Designing an antibody Fv against a SnoaL-like domain-containing protein

The target, a SnoaL-like domain-containing protein from Microbacteriaceae: MIDIESWIAGYEKAWATDDAADVAALFTEDAEYFTAPHRDAITPRDAIVEWWLAEEEPADPTFAWGLVALTEETAVVEARTVYPGDRTYLTLWVIRFAPDGRARSFTEWFMEEPAESVS

The starting Fv: VH: QVQLVQSGAEVKKPGSSVKVSCKASGYTKLNFAISWVRQAPGQGLEYLGIISSIDGYTNYNEKFKGRVTITADKSTSTAYMELSSLRSEDTAVYYCARLAPDRYGGYWSIDVWGQGTMVTVSS VL: DVVMTQSPLSLPVTLGQPASISCRSSQSSPYYNPNDGLYWFQQRPGQSPRRLIYKASKLASGVPDRFSGSGSGTDFTLKISRVEAEDVGVYYCMQNDEGINTFGQGTKLEIK

Co-folded model of the target and the binder:
């Protein structure tokens, strides 16, 4: 049974700590991470960890999420990530799980929210 | 921590080809974008092209399109740049550089440079 | 094709004085925020380039805060508030258009 709240909490922890073991705990050894649905996956887990630790982002993101759908092996999550003073992303995550509760596949569908016009 | 180690200096004759390698070392696998940039003696930096091993994207500077081929081997964490039909004007230091990924894969910036490979083209 | 134009190309500066280098792009970056595509590099004599500024204004790790970047659209500026001897070298702006890297001609900074 998928415990999506625990998995997302693990994701947020890995995001905050930027620790290799925390990232690795999220994924199966053969996991595929899609930064967009049309791109080749980052795979296997060691490559996901390496990519995650090398990425650069603005400081102090805030993250809010909600469950859209949950099946036996798949969760669909909508989320909002705010980089204060920089930009905001609206995302849809499609996550497919192994029986042990780790993700076998993670696909991010994202959109950058337009900046508010100044008049 | 990523380091980029390039193959050694080469001396080539006009009309031949050169293939320069760029190996990522440490805990890094070549699941990133690698850019190739050259610098002729006393001159500025000139972009040759890019390969992203994440999605297979390639792009070449139009000046070199048809003479440059950029490839990558993920199993050895090595990128390659091959320049054919060499001329004396191709004498330069050739650099590889890693483009740092971002979370959403759309904002690339060079964050690590290789040590450079001197290629000399002379008769 | 994008052309990046730097000014000046040669910049003799007295130690401790400010320096300013401008960079103009012929076309803004296609990113939603065009500043995300603008970078500055320093190349000290005999060394590989190193990144100073990314996304027009953000300092790279390990870069002293006497360096700053500003600008928007197609016009950008690198400033050094107080030039030190270690700042000698050539400075390049670069515009990244989804992996296509276009460099300026370089600005050679010298201590006079």
């Amino acid at each position: 049974m998928i415990d999506i709240e625990s998995w997302i909490a693990g994701y947020e922890k890995a995001w905050a700590t930027d620790d290799a073991a925390d990232v690795a705990a999220l994924f199966t050894e053969d996991a595929e991470y899609f930064t967009a649905p049309h791109r080749d996956a980052i795979t296997p887990r060691d490559a996901i960890v390496e990519w995650w630790l090398a990425e650069e982002e603005p400081a102090d993101p805030t993250f809010a999420w909600g469950l859209v759908a949950l099946t036996e092996e798949t969760a669909v999550v909508e989320a909002r990530t705010v980089y204060p003073g920089d930009r905001t992303y609206l995302t849809l995550w499609v996550i497919r799980f192994a029986p042990d509760g780790r993700a076998r596949s993670f696909t991010e569908w994202f959109m950058e929210e337009p900046a508010e016009s100044v008049s | 921590q990523v380091q980029l180690v390039q193959s050694g200096a080469e001396v080539k004759k006009p009309g031949s080809s050169v293939k320069v390698s760029c190996k990522a070392s440490g805990y890094t696998k070549l699941n990133f974008a690698i850019s190739w940039v050259r610098q002729a003696p006393g001159q500025g930096l000139e972009y040759l092209g890019i390969i992203s091993s994440i999605d297979g994207y390639t792009n070449y500077n139009e000046k070199f399109k048809g003479r440059v081929t950029i490839t990558a081997d993920k199993s050895t964490s090595t990128a390659y740049m091959e320049l054919s039909s060499l001329r004396s004007e191709d004498t330069a230091v050739y650099y590889c550089a890693r483009l740092a990924p971002d979370r959403y894969g759309g904002y690339w910036s060079i964050d690590v440079w290789g040590q450079g490979t001197m290629v000399t083209v002379s008769s | 094709d994008v052309v990046m134009t730097q000014s000046p190309l040669s910049l003799p500066v007295t130690l401790g004085q400010p320096a300013s280098i401008s960079c103009r792009s012929s076309q803004s970056s296609p990113y939603y925020n065009p500043n995300d595509g603008l970078y500055w590099f320093q190349q000290r004599p005999g060394q590989s380039p190193r990144r100073l500024i990314y996304k027009a204004s953000k300092l790279a790790s390990g870069v002293p805060d006497r360096f700053s970047g500003s600008g928007s659209g197609t016009d950008f500026t690198l400033k050094i508030s107080r030039v030190e001897a270690e700042d000698v070298g050539v400075y390049y702006c670069m515009q990244n258009d989804e992996g296509i890297n276009t460099f300026g001609q370089g600005t050679k900074l010298e201590i006079k």

The site combines acidic and aromatic residues. Heavy-chain CDR-H3 meets target Trp51, Ala54 and the run from Glu55 to Glu57, while the light chain reaches target Asp86, Arg87 and Glu112. Numbering is sequential along each chain. None of these binders has been made or tested; their structures and binding effects are predictions.

1. What does heavy-chain R103N do to the starting design, our first incumbent? The mutant is predicted to bind worse. The CDR-H3 arginine hydrogen-bonds to target Tyr11, rests against Trp15 and forms salt bridges with Glu55 and Glu57. The mutant cannot be placed reliably, but short, neutral asparagine probably lacks the necessary reach and charge.

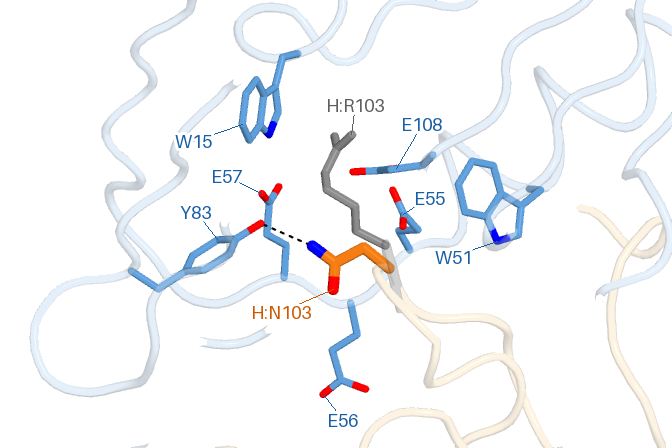
Heavy-chain R103N, old side chain gray and new orange, with target residues including Trp15, Glu55 and Glu57 in blue. Only one of the repeated predictions is pictured each time, with dashes for its possible hydrogen bonds; the text counts only contacts that most of the models share.

2. How does heavy-chain R103L fare? It is predicted to impair binding. Leucine might suit the target's aromatic rings, but it cannot reproduce arginine's hydrogen bond or salt bridges. That explanation is an inference, since the modelled pose is uncertain.

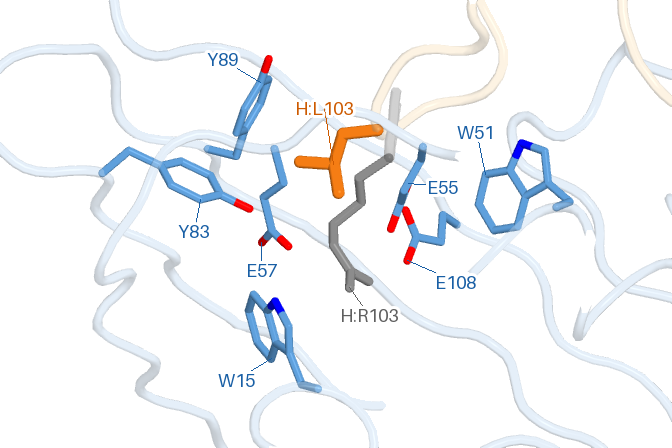
Heavy-chain R103L with target Trp15, Trp51, Glu55 and Glu57.

3. What if heavy-chain R98L accompanies R103L? The pair is predicted to be damaging. Heavy-chain Arg98, also in CDR-H3, only grazes target Ala54. No dependable pose emerges, and although removing positive charges beside an acidic surface looks costly, R103L alone could explain the result.

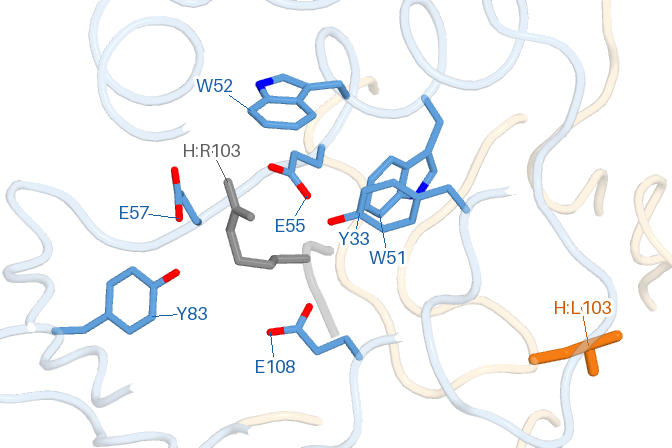
Heavy-chain R103L, overlaid on the earlier pose, with target Trp51, Glu55 and Glu57.

4. What follows from heavy-chain G105Y? This mutant is predicted to bind worse. The CDR-H3 glycine brushes target Arg39, and the tyrosine's placement is unresolved. A bulky ring may crowd the interface or prevent a backbone shape that glycine allows.

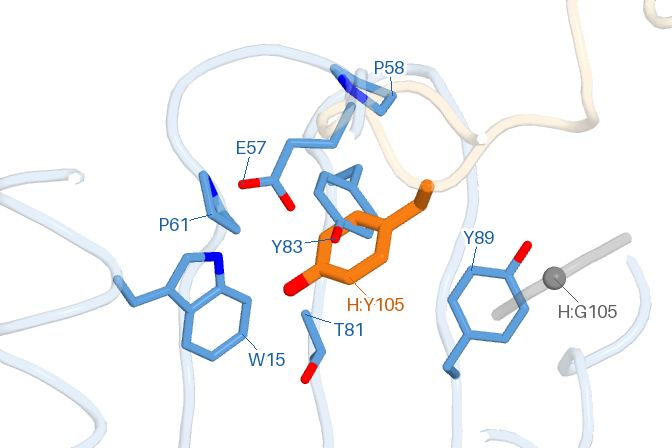
Heavy-chain G105Y, overlaid on the earlier pose, with target Trp15, Tyr83 and Tyr89.

5. How does light-chain Y32R compare? It is predicted to improve binding, and the mutant becomes the incumbent. The CDR-L1 tyrosine lies against target Glu112 and Pro114, whereas arginine lies against Arg87 and Ala115. Positive charge may suit this generally acidic target, but the new residue forms no salt bridge, so its contacts do not clearly explain the gain.

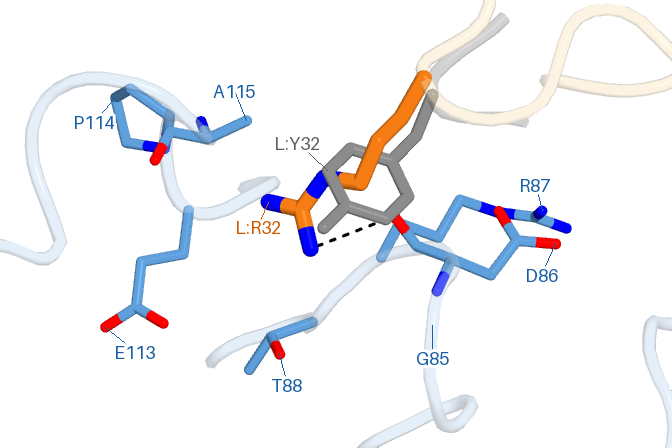
Light-chain Y32R, the old binder overlaid on the new pose, with target Arg87, Pro114 and Ala115.

6. What happens with heavy-chain R103Y? The mutant is predicted to bind far worse. In this incumbent, the arginine hydrogen-bonds to target Tyr11 and Tyr33 and pairs with Glu55. Tyrosine yields no trustworthy pose; its bulk and hydroxyl apparently cannot replace a flexible, charged side chain.

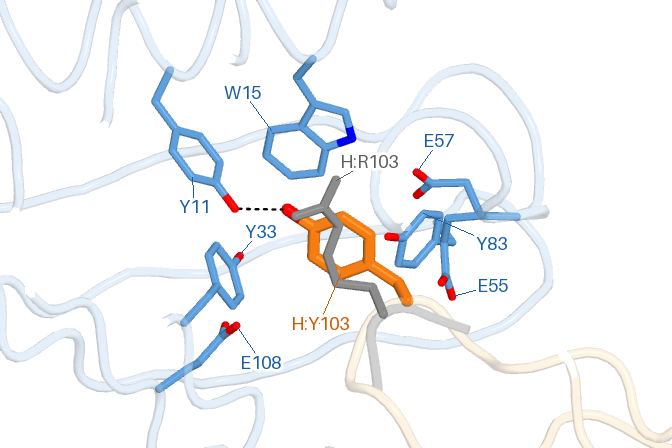
Heavy-chain R103Y with target Tyr11, Tyr33 and Glu55.

7. What about heavy-chain S53K, in CDR-H2? It is predicted to impair binding. The serine makes only glancing contact with target Asp40. Lysine could in principle pair with that acid, but without a reliable pose the loss remains unexplained. A nearby opposite charge does not guarantee a salt bridge.

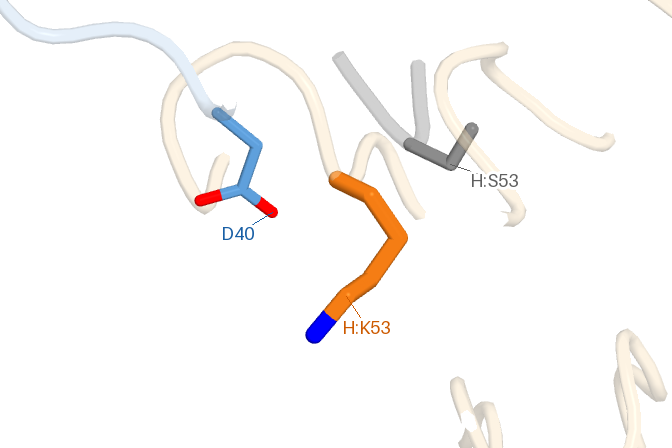
Heavy-chain S53K with target Asp40.

8. Where does heavy-chain A100L lead? This mutant is predicted to bind far better and becomes the incumbent. The CDR-H3 alanine contacts target Glu56, while leucine settles against Ala54 as the pose shifts. Heavy-chain Pro101 trades target Ala54 for Ile42 and gains a backbone hydrogen bond to Trp51. A better hydrophobic fit plausibly outweighs the costs: heavy-chain Ile54 leaves target Arg39, and target Asp40 loses its salt bridge with heavy-chain Lys74 while nearing the like-charged heavy-chain Asp55.

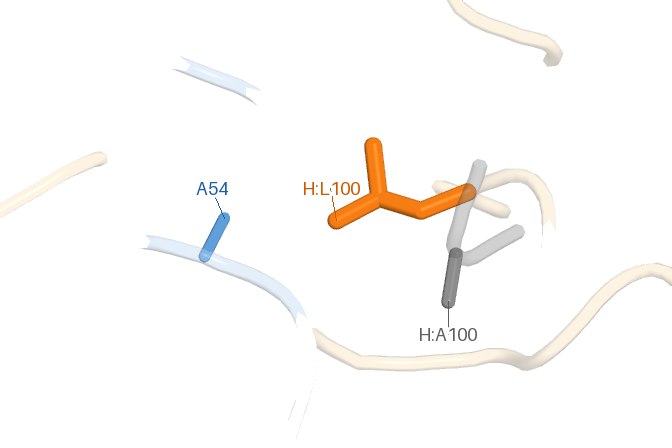
Heavy-chain A100L, the old binder overlaid on the new pose, with target Ala54.

9. What do heavy-chain P101I and light-chain K58N do together? They are predicted to be severely damaging. The Fv sits differently, with isoleucine merely skimming target Glu56 instead of engaging Ile42 and Trp51. In CDR-L2, lysine contacts target Pro58 and pairs with Asp86, whereas asparagine finds no lasting partner. This mutant alone cannot apportion the blame.

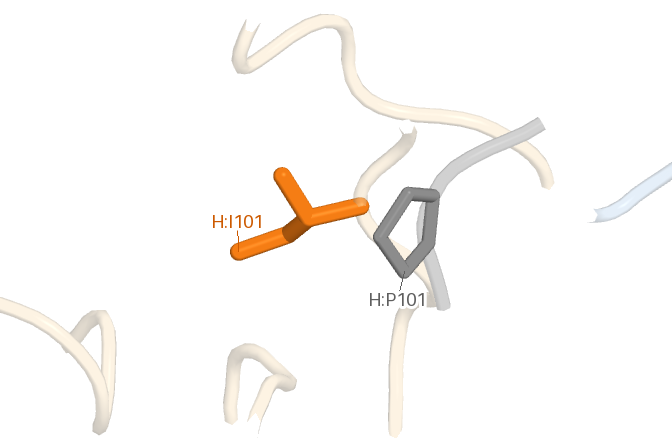
Heavy-chain P101I, the old binder overlaid on the new pose, with no target residue close enough to draw.

10. And heavy-chain P101I by itself? It is predicted to bind far worse, so this change suffices for a large loss. The pose again differs, leaving isoleucine only faint contact with target Glu56 and Pro58. Proline's ring restricts the backbone and probably shapes the loop to fit target Ile42 and Trp51.

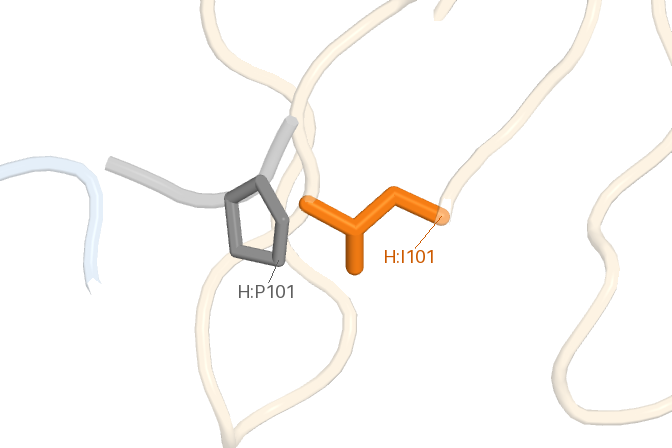
Heavy-chain P101I alone, the old binder overlaid on the new pose, with no target residue within drawing range.

11. How does heavy-chain L100K turn out? It is predicted to impair binding greatly. Lysine retains leucine's contact with target Ala54 and adds a salt bridge to Glu56, but heavy-chain Arg103 loses its bridge to target Glu55 while gaining contact with Trp15. The new pairing may not repay that disruption, or the cost of stripping water from lysine.

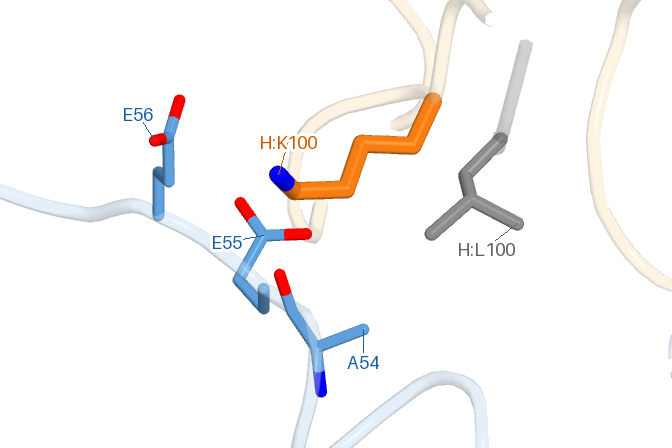
Heavy-chain L100K with target Ala54, Glu55 and Glu56.

12. What is the effect of heavy-chain R103H? The change is predicted to be highly damaging. Histidine keeps the hydrogen bond to target Tyr11 but loses contact with Trp51 and the salt bridges to Glu55 and Glu57, although heavy-chain Phe32 now reaches target Ile42. Since histidine is shorter and mostly neutral, this again suggests that reach and charge matter.

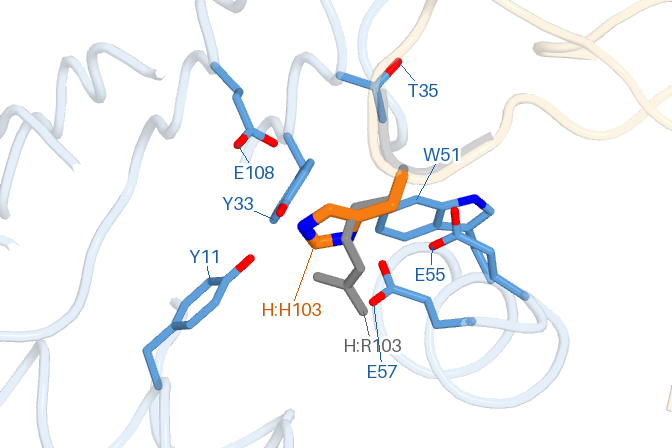
Heavy-chain R103H with target Tyr11, Trp51, Glu55 and Glu57.

13. What comes of combining heavy-chain N31Y with light-chain D36S? The mutant is predicted to bind far worse. In CDR-H1, asparagine has no stable partner, and tyrosine only brushes target Asp40. In CDR-L1, serine gives up aspartate's salt bridge with target Arg87 and scarcely reaches Pro58. The pose shifts, and heavy-chain Tyr104 loses its hydrogen bond to target Tyr83. These losses may outweigh relief from the aspartate's repulsion of target Glu112, though neither change is isolated.

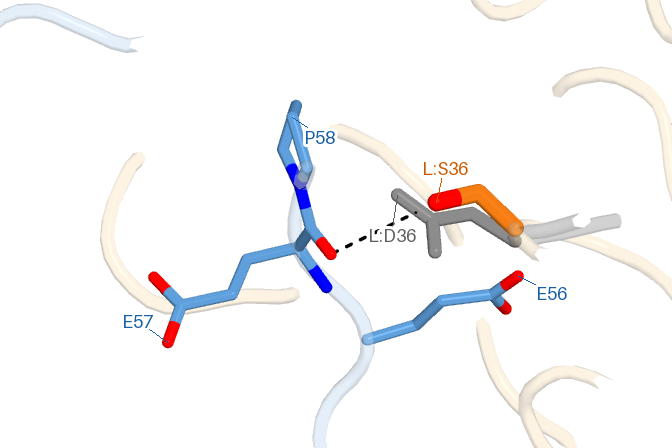
Light-chain D36S, the old binder overlaid on the new pose, with target Glu56, Glu57 and Pro58.

14. What if heavy-chain N31Y is paired with light-chain K58N? The combination is predicted to be advantageous, and both changes are kept. Unlike the unengaged asparagine it replaces, tyrosine rests on target Ala47. At light-chain position 58, asparagine only grazes target Pro58 and Asp86, surrendering lysine's salt bridge but also its repulsion of Arg87. Heavy-chain Phe32 gains contact with target Trp51, and light-chain Tyr54 hydrogen-bonds to the backbone of target Glu57. These additions may explain the gain, which belongs to the pair.

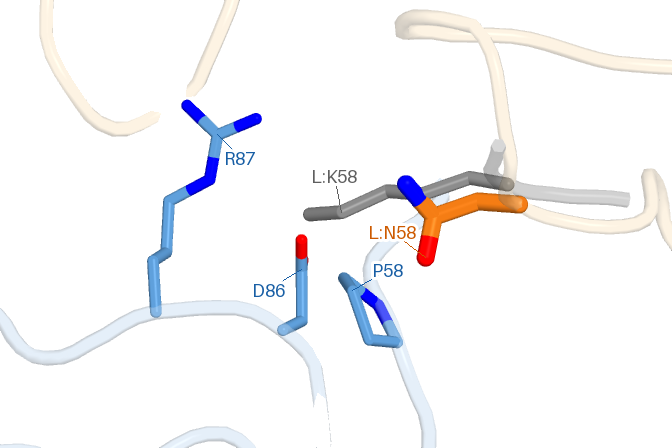
Light-chain K58N with target Pro58, Asp86 and Arg87.

The best design carries heavy-chain N31Y and A100L with light-chain Y32R and K58N, and is predicted to bind far better than the start: VH: QVQLVQSGAEVKKPGSSVKVSCKASGYTKLYFAISWVRQAPGQGLEYLGIISSIDGYTNYNEKFKGRVTITADKSTSTAYMELSSLRSEDTAVYYCARLLPDRYGGYWSIDVWGQGTMVTVSS VL: DVVMTQSPLSLPVTLGQPASISCRSSQSSPYRNPNDGLYWFQQRPGQSPRRLIYKASNLASGVPDRFSGSGSGTDFTLKISRVEAEDVGVYYCMQNDEGINTFGQGTKLEIK

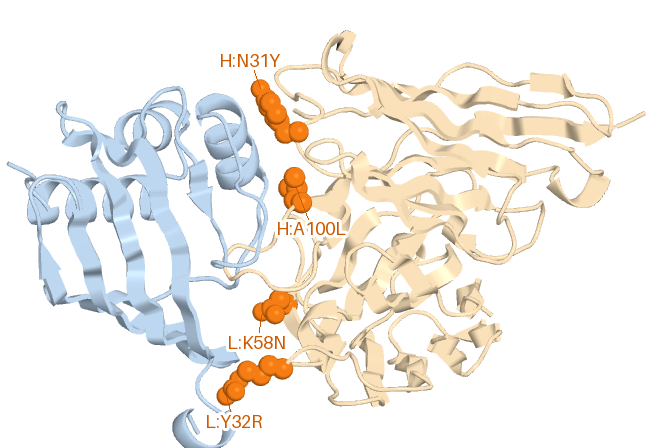
The final complex, target pale blue and binder pale orange, with side chains that differ from the start as orange spheres.

The predictions favor an interface centered on heavy-chain CDR-H3: hydrophobic leucine at 100 against target Ala54, proline at 101 against target Ile42 and Trp51, and arginine at 103 reaching target Tyr11, Glu55 and Glu57. Heavy-chain Tyr104, never varied, nestles among target Tyr83, Tyr89 and Phe110. Around this core, they favor light-chain Arg32, heavy-chain Tyr31 together with light-chain Asn58, and probably an acid at light-chain 36 facing target Arg87.

On the heavy chain, they argue against replacing Arg103 or Pro101, putting a bulky ring at 105, or introducing lysine at 53 or 100 simply because a target acid lies nearby.